Our target was protease synthase and sporulation negative regulatory protein pai 1, from Lactobacillales.

Target sequence: MTTEIRRAEATDLATLKQLSITTFADTYGAYNTAEDLEDYYQETYNDARLTTELSSATTGYYLVYQDGQLAGYTKLNIDESQSEAKGPAYLEVERIYVLPAFKRLGIGRDLIEFAETRARELGKTRVWLGVWDQNDAAQKFYGRMAFRKTGEHVFKLGTDEQRDFMLEKKL

Starting nanobody, numbered sequentially along its chain: QVQLVESGGGLVQAGGSLRLSCAASGITVSDVNMAWYRQDPGKQRALVARIMGIGIIDYDDSVKGRFTISRDNAKNTVHLQMNSLKPEDTAVYYCNALDVEGAKSYWGQGTQVTVSS

The predicted pose of the binder on its target:
């Protein structure tokens, strides 16, 4: 049983778009209108934007494979690419998604541990993320990984507003 | 214009089987993510089964081993074989297509499945 995590490159654009939209729909699809979701996809996951992000020095997308099968991804941000102004000591886990077929295999933990390793390699002392206030399962998961709530933020999804809890872990 | 038309719902006794079908037009079922969702009264739609354009098949834990999603590319149709049905499987079932390249999703009208005890 082998878990492999690698940085996504320009040749991964189509795969990353597929994962990003599919896993976002899995997380938010039951709680948002189709129009709001589609507006978000067109704004956030269009080819031009993903291409720009794939070449960024301060954003990294990472694909995770379980026994050679694509199982999910994470998006990690530092410095000016962070979604909130946290400063230079922080690494943000902006997205972390595991496809349903691969849940309960510890891949979510592997991705968080990877983010912590990347943060240490980059000289960062804190990891932070936002979690939707209605995503109880994810909140419990992050609590088990020793993240603690430090604040809240309103996240906009199309014309609808969602509330996120901000969580941090000191490395 | 994309259209998804579900069929195959109905009333069945617990332990029985149903086969749902979703006939698609305006898209090619092998190029997009095709899925079945269920909706209980007063609740949000929930994913039941999905076959992704890149070949990954996903099932909700509650139906794993009992339901099978499949594609018939010649008929441009997706099926949900529902075996060992339980009363808690009672819901309206919707066919969904997610066209990732166009960043657009489409829904059928829904088909009622009722499982009597």
């Amino acid at each position: 049983m082998t878990t492999e995590i690698r940085r996504a490159e320009a040749t991964d654009l189509a795969t990353l778009k597929q994962l990003s939209i599919t896993t976002f729909a899995d997380t938010y699809g039951a709680y948002n209108t189709a129009e709001d979701l589609e507006d978000y996809y067109q704004e956030t996951y269009n080819d031009a934007r993903l291409t720009t992000e794939l070449s960024s020095a301060t954003t990294g997308y990472y694909l995770v494979y379980q026994d050679g099968q694509l199982a999910g991804y994470t998006k990690l941000n530092i410095d000016e690419s962070q979604s909130e102004a946290k400063g230079p000591a922080y690494l943000e886990v902006e997205r972390i998604y595991v496809l349903p077929a691969f849940k309960r295999l510890g891949i979510g933990r592997d991705l968080i541990e990877f983010a912590e390793t990347r943060a240490r390699e980059l000289g960062k002392t804190r990891v932070w993320l936002g979690v939707w206030d209605q995503n109880d399962a994810a909140q419990k998961f992050y609590g088990r990984m020793a993240f603690r709530k430090t604040g809240e933020h309103v996240f906009k999804l199309g014309t609808d507003e969602q509330r996120d809890f901000m969580l941090e872990k000191k490395l | 214009q994309v259209q998804l038309v579900e069929s195959g719902g109905g009333l069945v006794q617990a332990g029985g089987s149903l086969r749902l079908s979703c006939a698609a037009s305006g898209i090619t079922v092998s190029d997009v993510n095709m899925a079945w969702y269920r909706q209980d009264p007063g609740k949000q739609r929930a994913l039941v089964a999905r076959i992704m354009g890149i070949g990954i098949i996903d099932y909700d834990d509650s139906v794993k081993g009992r339901f099978t999603i499949s594609r018939d590319n010649a008929k441009n149709t997706v099926h949900l074989q529902m075996n060992s049905l339980k009363p808690e499987d009672t819901a309206v079932y919707y066919c969904n297509a997610l066209d990732v390249e166009g960043a657009k999703s489409y829904w059928g009208q829904g088909t009622q499945v009722t499982v009597s005890s």

Every structure and outcome here was computed, and none was measured at the bench.

## Methionine at 54

The first candidate, with methionine in place of the binder's Ile54 in CDR2, lowered predicted binding. Isoleucine had rested against the target's Gln18, while the candidate could not be placed reliably. Perhaps a branched, less flexible side chain suited that spot better.

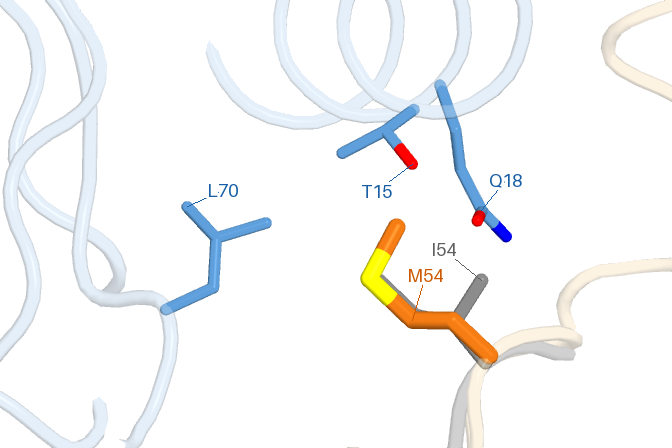
Methionine in place of Ile54 near target Thr15, Gln18 and Leu70, with old side chains gray, new ones orange and target residues blue in all close-ups. Only one of the repeated predictions is pictured each time, with dashes for its possible hydrogen bonds; only those that persist from model to model count as bonds in the text.

## Aspartate at 33

With aspartate in place of Asn33 in CDR1, predicted affinity fell sharply. Asparagine had hydrogen-bonded to the target's Gln18 and Thr22, and no dependable pose emerged without it. Aspartate has a similar shape, so its charge or missing donor group was the likely problem.

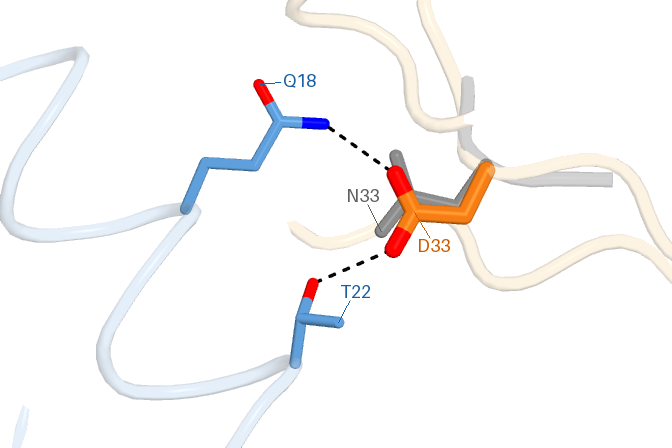
Aspartate in place of Asn33, with target Gln18 and Thr22.

## Histidine at 50

With histidine in place of Arg50 in CDR2, the binder was expected to hold on more loosely than the baseline. Arginine had formed a salt bridge with the target's Asp26. Histidine, shorter and mostly neutral, probably could not replace it, although the candidate's placement was uncertain.

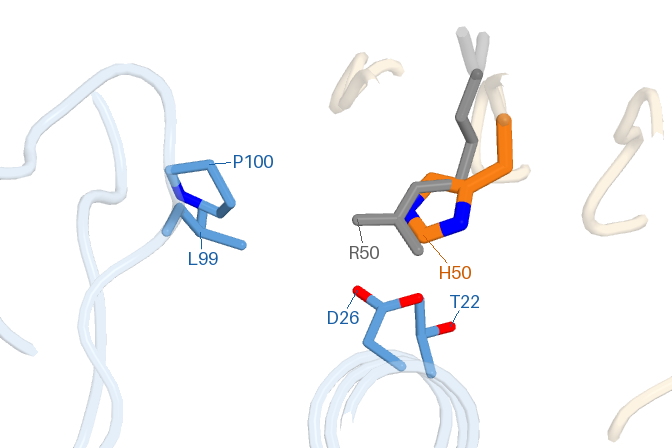
Histidine in place of Arg50, with target Thr22, Asp26, Leu99 and Pro100.

## Valine at 58

Valine in place of Asp58 in CDR2 strongly disfavored the modelled association. Aspartate had touched the target's Pro100 and hydrogen-bonded to the backbone of Ala101. The new pose was unreliable, but a valine side chain cannot make such a bond.

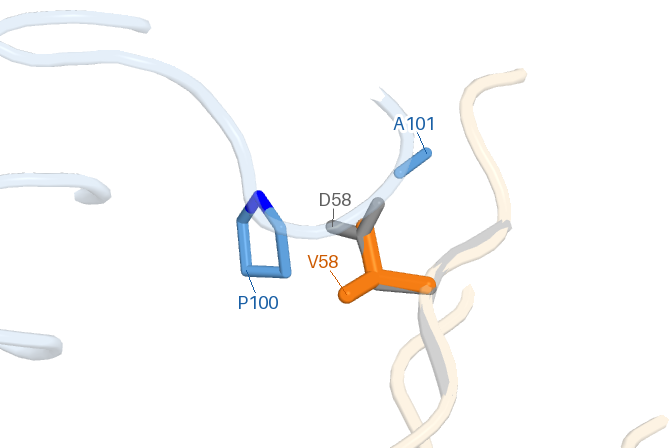
Valine in place of Asp58, laid onto the earlier pose, with target Pro100 and Ala101.

## Lysine at 100

Lysine in place of Val100 in CDR3 brought a loss of predicted affinity. Valine had nestled against Lys17, Gln18 and Ile21 on a target helix. No convincing pose was found for lysine, whose charge may have been unwelcome beside another lysine and a hydrophobic isoleucine.

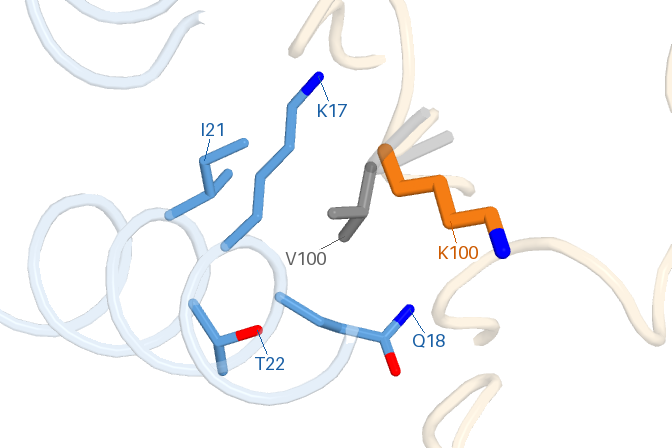
Lysine in place of Val100, with target Lys17, Gln18, Ile21 and Thr22.

## Tyrosine at 105

Introducing tyrosine in place of Ser105 in CDR3 weakened computed binding. Serine had bonded to the target's Glu38 through its backbone, which tyrosine could also do in principle. The ring may have been too bulky, but the pose was too uncertain to tell.

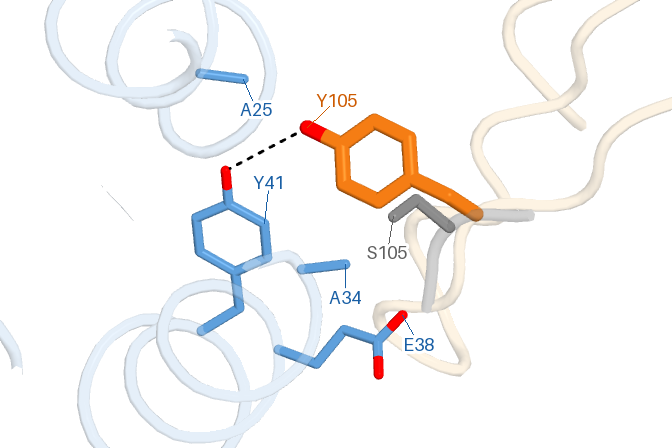
Tyrosine in place of Ser105, with target Ala25, Ala34, Glu38 and Tyr41.

## Alanine at 101

With alanine in place of Glu101 in CDR3, predicted affinity was maintained. Glutamate had sat near the target's similarly charged Asp47. Alanine removed that pairing and made a backbone hydrogen bond to target Lys17, but the binder's Ala103 lost touch with target Gln42. These effects may have cancelled, and the starting design remained the baseline.

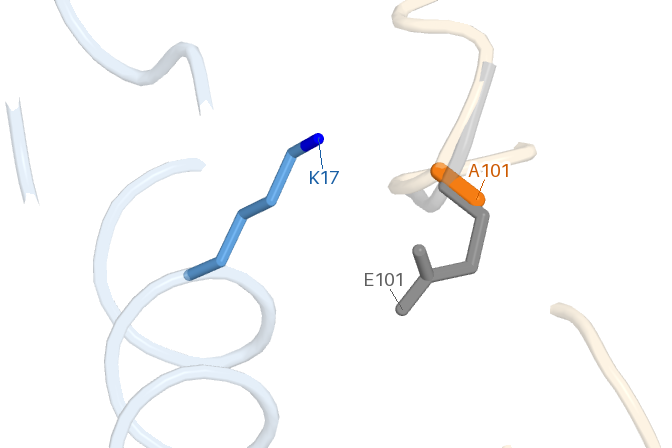
Alanine in place of Glu101, with target Lys17.

## Phenylalanine at 100

With phenylalanine in place of Val100, the binder was predicted to grip more tightly. The residue still lay against the target's Gln18 and Ile21, and its backbone now bonded to Lys17. The binder's Gly102 gained a backbone bond to target Gln42, while its Asn33, Met52 and Ile54 lost contact with Gln18. The broad ring plausibly covered this helix better, and the candidate became the baseline.

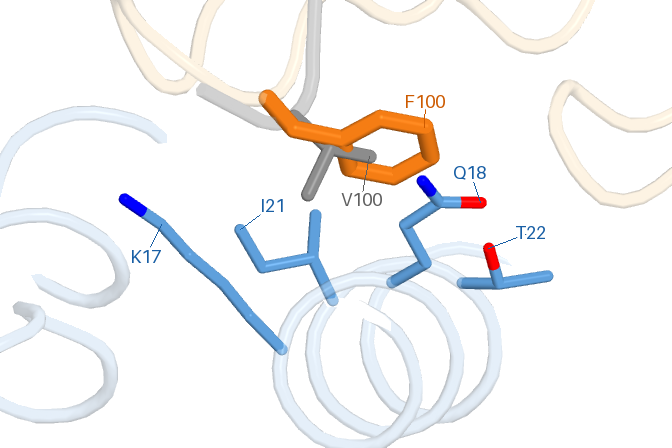
Phenylalanine in place of Val100, with target Lys17, Gln18, Ile21 and Thr22.

## Leucine at 50

For the binder carrying leucine in place of Arg50, modelled association was heavily disfavored, and no trustworthy pose remained. Like histidine, leucine lacks arginine's reach and dependable charge, so both results suggested that the salt bridge to target Asp26 mattered.

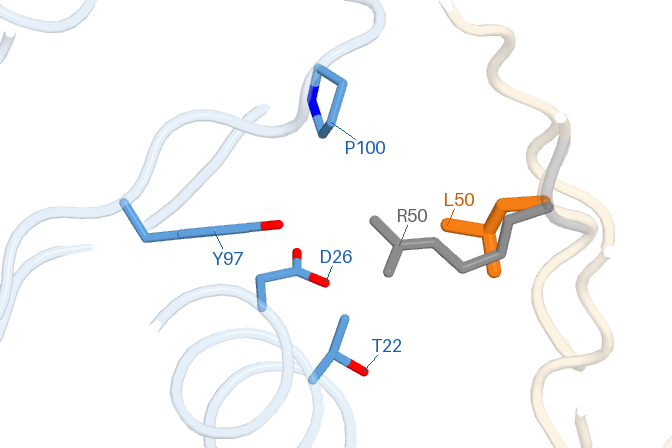
Leucine in place of Arg50, laid onto the earlier pose, with target Thr22, Asp26, Tyr97 and Pro100.

## Histidine at 100

Histidine in place of Phe100 caused a large loss of predicted affinity. It hydrogen-bonded to the target's Gln18, but gave up both the backbone bond to Lys17 and the packing against Ile21. A new contact between binder Ile56 and target Leu70 did not compensate. A polar ring seemed a poor substitute here.

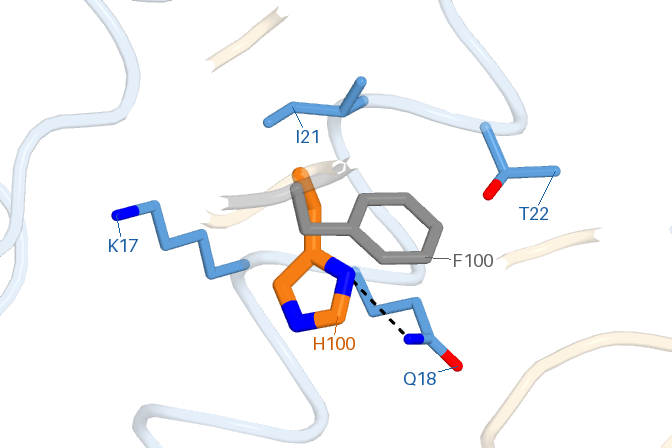
Histidine in place of Phe100, with target Lys17, Gln18, Ile21 and Thr22.

## Tryptophan at 57

Putting tryptophan in place of Ile57 in CDR2 left predicted binding intact. Both residues only grazed the target's Ala101. The binder's Ile54 and Ile56 picked up contacts with target Gln18 and Leu70, respectively, to no clear benefit, and the baseline stayed.

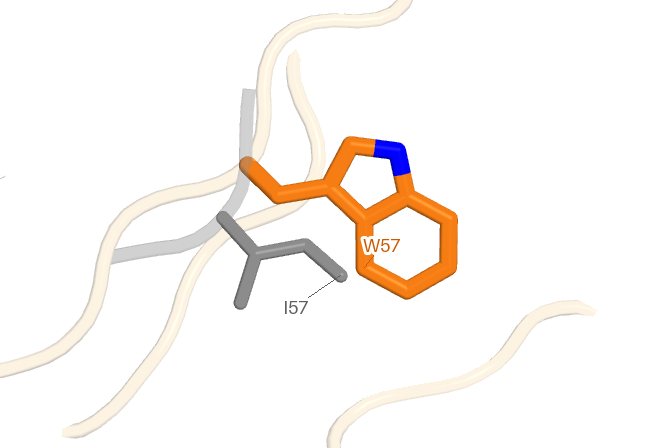
Tryptophan in place of Ile57, with no target residue close enough to draw.

## Tyrosine at 103

With tyrosine in place of Ala103 in CDR3, predicted affinity rose greatly. Alanine had touched only the target's Tyr41. Tyrosine reached Lys17, Ile21, Tyr41, Gln42 and Asn46 and hydrogen-bonded to Lys17, apparently filling space between two helices.

Elsewhere, the binder's Lys104 formed a salt bridge with target Glu38, and its Ile54 settled against target Thr15 and Gln18, though Gly102 lost its backbone bond. This became the baseline, carrying both Phe100 and Tyr103.

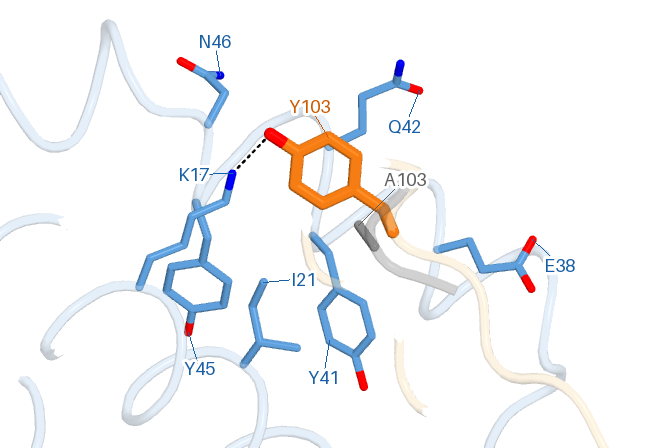
Tyrosine in place of Ala103, with target Lys17, Ile21, Tyr41, Gln42 and Asn46.

## Valine at 103

With valine in place of Tyr103, the modelled hold was far looser. Valine touched the target's Ile21 and Tyr41 but no longer reached Lys17, Gln42 or Asn46. A small hydrophobic group, it appeared, could not supply tyrosine's span or its hydrogen bond.

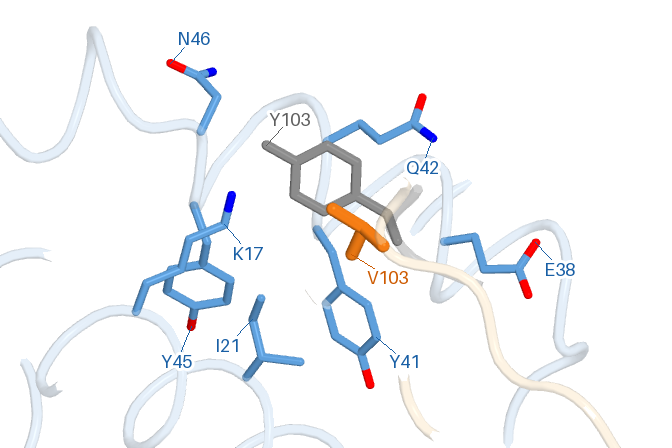
Valine in place of Tyr103, with target Lys17, Ile21, Tyr41, Gln42 and Asn46.

## Phenylalanine at 57

With phenylalanine in place of Ile57, computed association was on par with the baseline, which was retained. Like isoleucine and tryptophan, it merely brushed the target's Ala101. This position seemed to offer a ring little to press against.

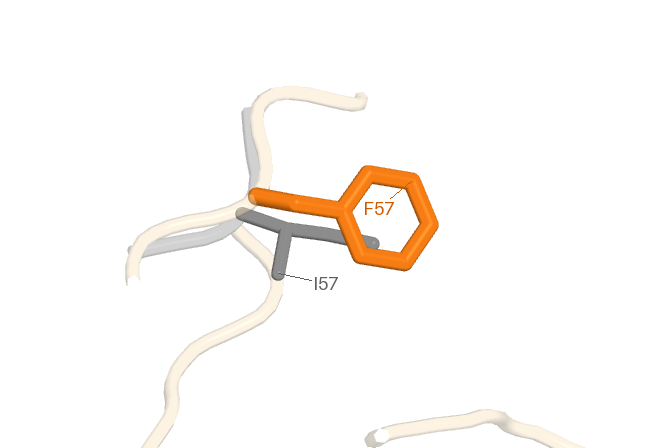
Phenylalanine in place of Ile57, with no target residue close enough to draw.

## Leucine at 100

Leucine in place of Phe100 produced a steep drop in predicted affinity. Yet it kept the backbone bond to the target's Lys17 and the packing against Gln18 and Ile21. The binder's Arg50 even gained contact with target Thr22, as did Met52 and Gly53 with Gln18. The contacts did not explain this result, though a flat ring may simply fit better.

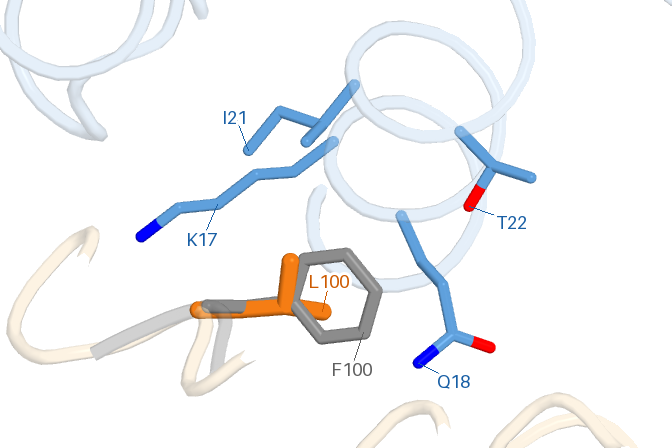
Leucine in place of Phe100, with target Lys17, Gln18, Ile21 and Thr22.

## Isoleucine at 98

Introducing isoleucine in place of Leu98 in CDR3 reduced predicted binding. Leucine had packed against the target's Ile21, whereas isoleucine only skimmed Ile21 and Ala25. Branching nearer the backbone probably spoiled the fit, and a regained backbone bond from binder Ser105 to target Glu38 did not offset it.

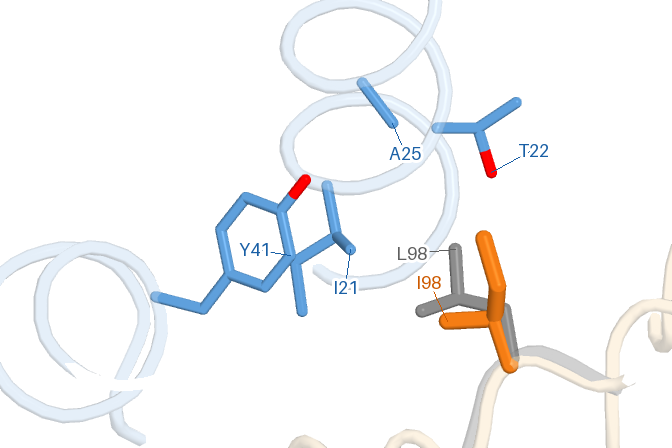
Isoleucine in place of Leu98, with target Ile21, Thr22, Ala25 and Tyr41.

## Arginine at 104

With arginine in place of Lys104 in CDR3, computed affinity held steady. Both residues lay against the target's Glu38 and formed a salt bridge with it, so either positive group seemed to serve. The baseline kept its lysine.

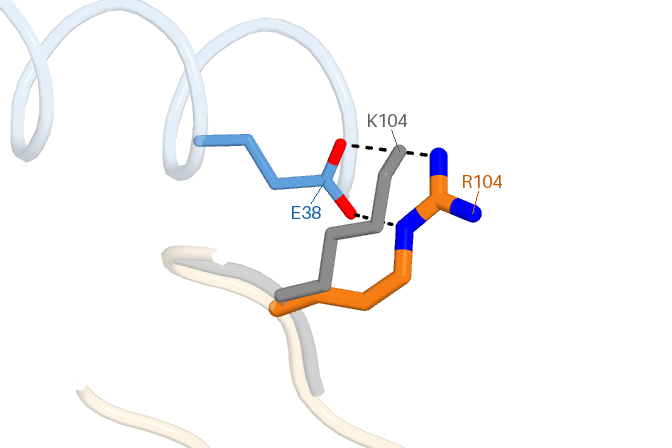
Arginine in place of Lys104, with target Glu38.

## Aspartate at 103

With aspartate in place of Tyr103, the binder was expected to hold on far more loosely. Tyrosine had spanned five target residues, and its replacement yielded no credible pose. A short, charged side chain presumably could not cover the target's Ile21 and Tyr41.

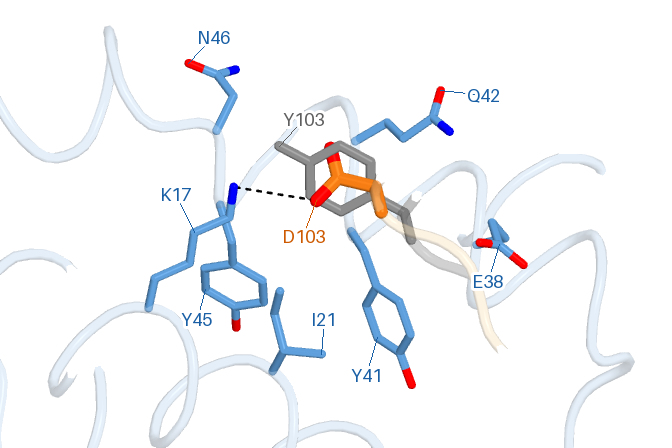
Aspartate in place of Tyr103, with target Lys17, Ile21, Tyr41, Gln42 and Asn46.

## What the target wanted

The best design carried two edits, phenylalanine in place of Val100 and tyrosine in place of Ala103. Its predicted binding was far better than the starting nanobody's, with moderate confidence in the modelled interface.

Final sequence: QVQLVESGGGLVQAGGSLRLSCAASGITVSDVNMAWYRQDPGKQRALVARIMGIGIIDYDDSVKGRFTISRDNAKNTVHLQMNSLKPEDTAVYYCNALDFEGYKSYWGQGTQVTVSS

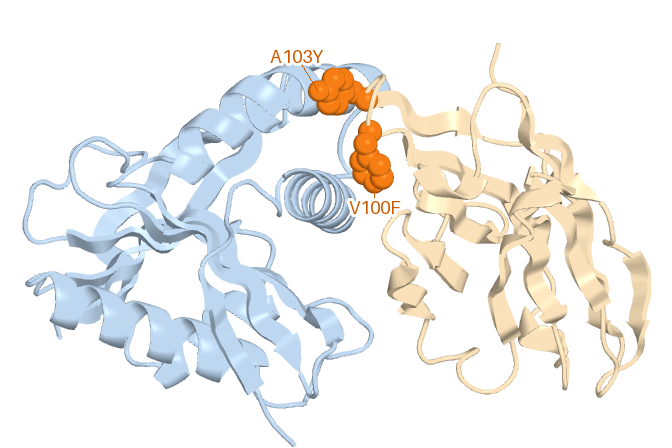
The final complex, with the target pale blue, the binder pale orange and the changed side chains as orange spheres.

The predictions favored hydrophobic and aromatic CDR3 side chains around the target's Ile21: leucine at binder position 98, phenylalanine at 100, and tyrosine at 103, reaching across to target Tyr41 and bonding to Lys17. Around that core, they favored binder Arg50 opposite target Asp26, a neutral Asn33 at Thr22, Asp58 beside the Pro100 loop, and Ile54 against Thr15 and Gln18. Lysine and arginine served equally at binder position 104, facing target Glu38, while 57 and 101 tolerated the edits tried.

They argued against smaller or charged side chains at binder positions 100 and 103, isoleucine at 98, methionine at 54, tyrosine at 105, and disturbing the polar partners at 33, 50 and 58. Even a close chemical relative could be costly, so the predictions rewarded a particular fit as well as the general kind of side chain.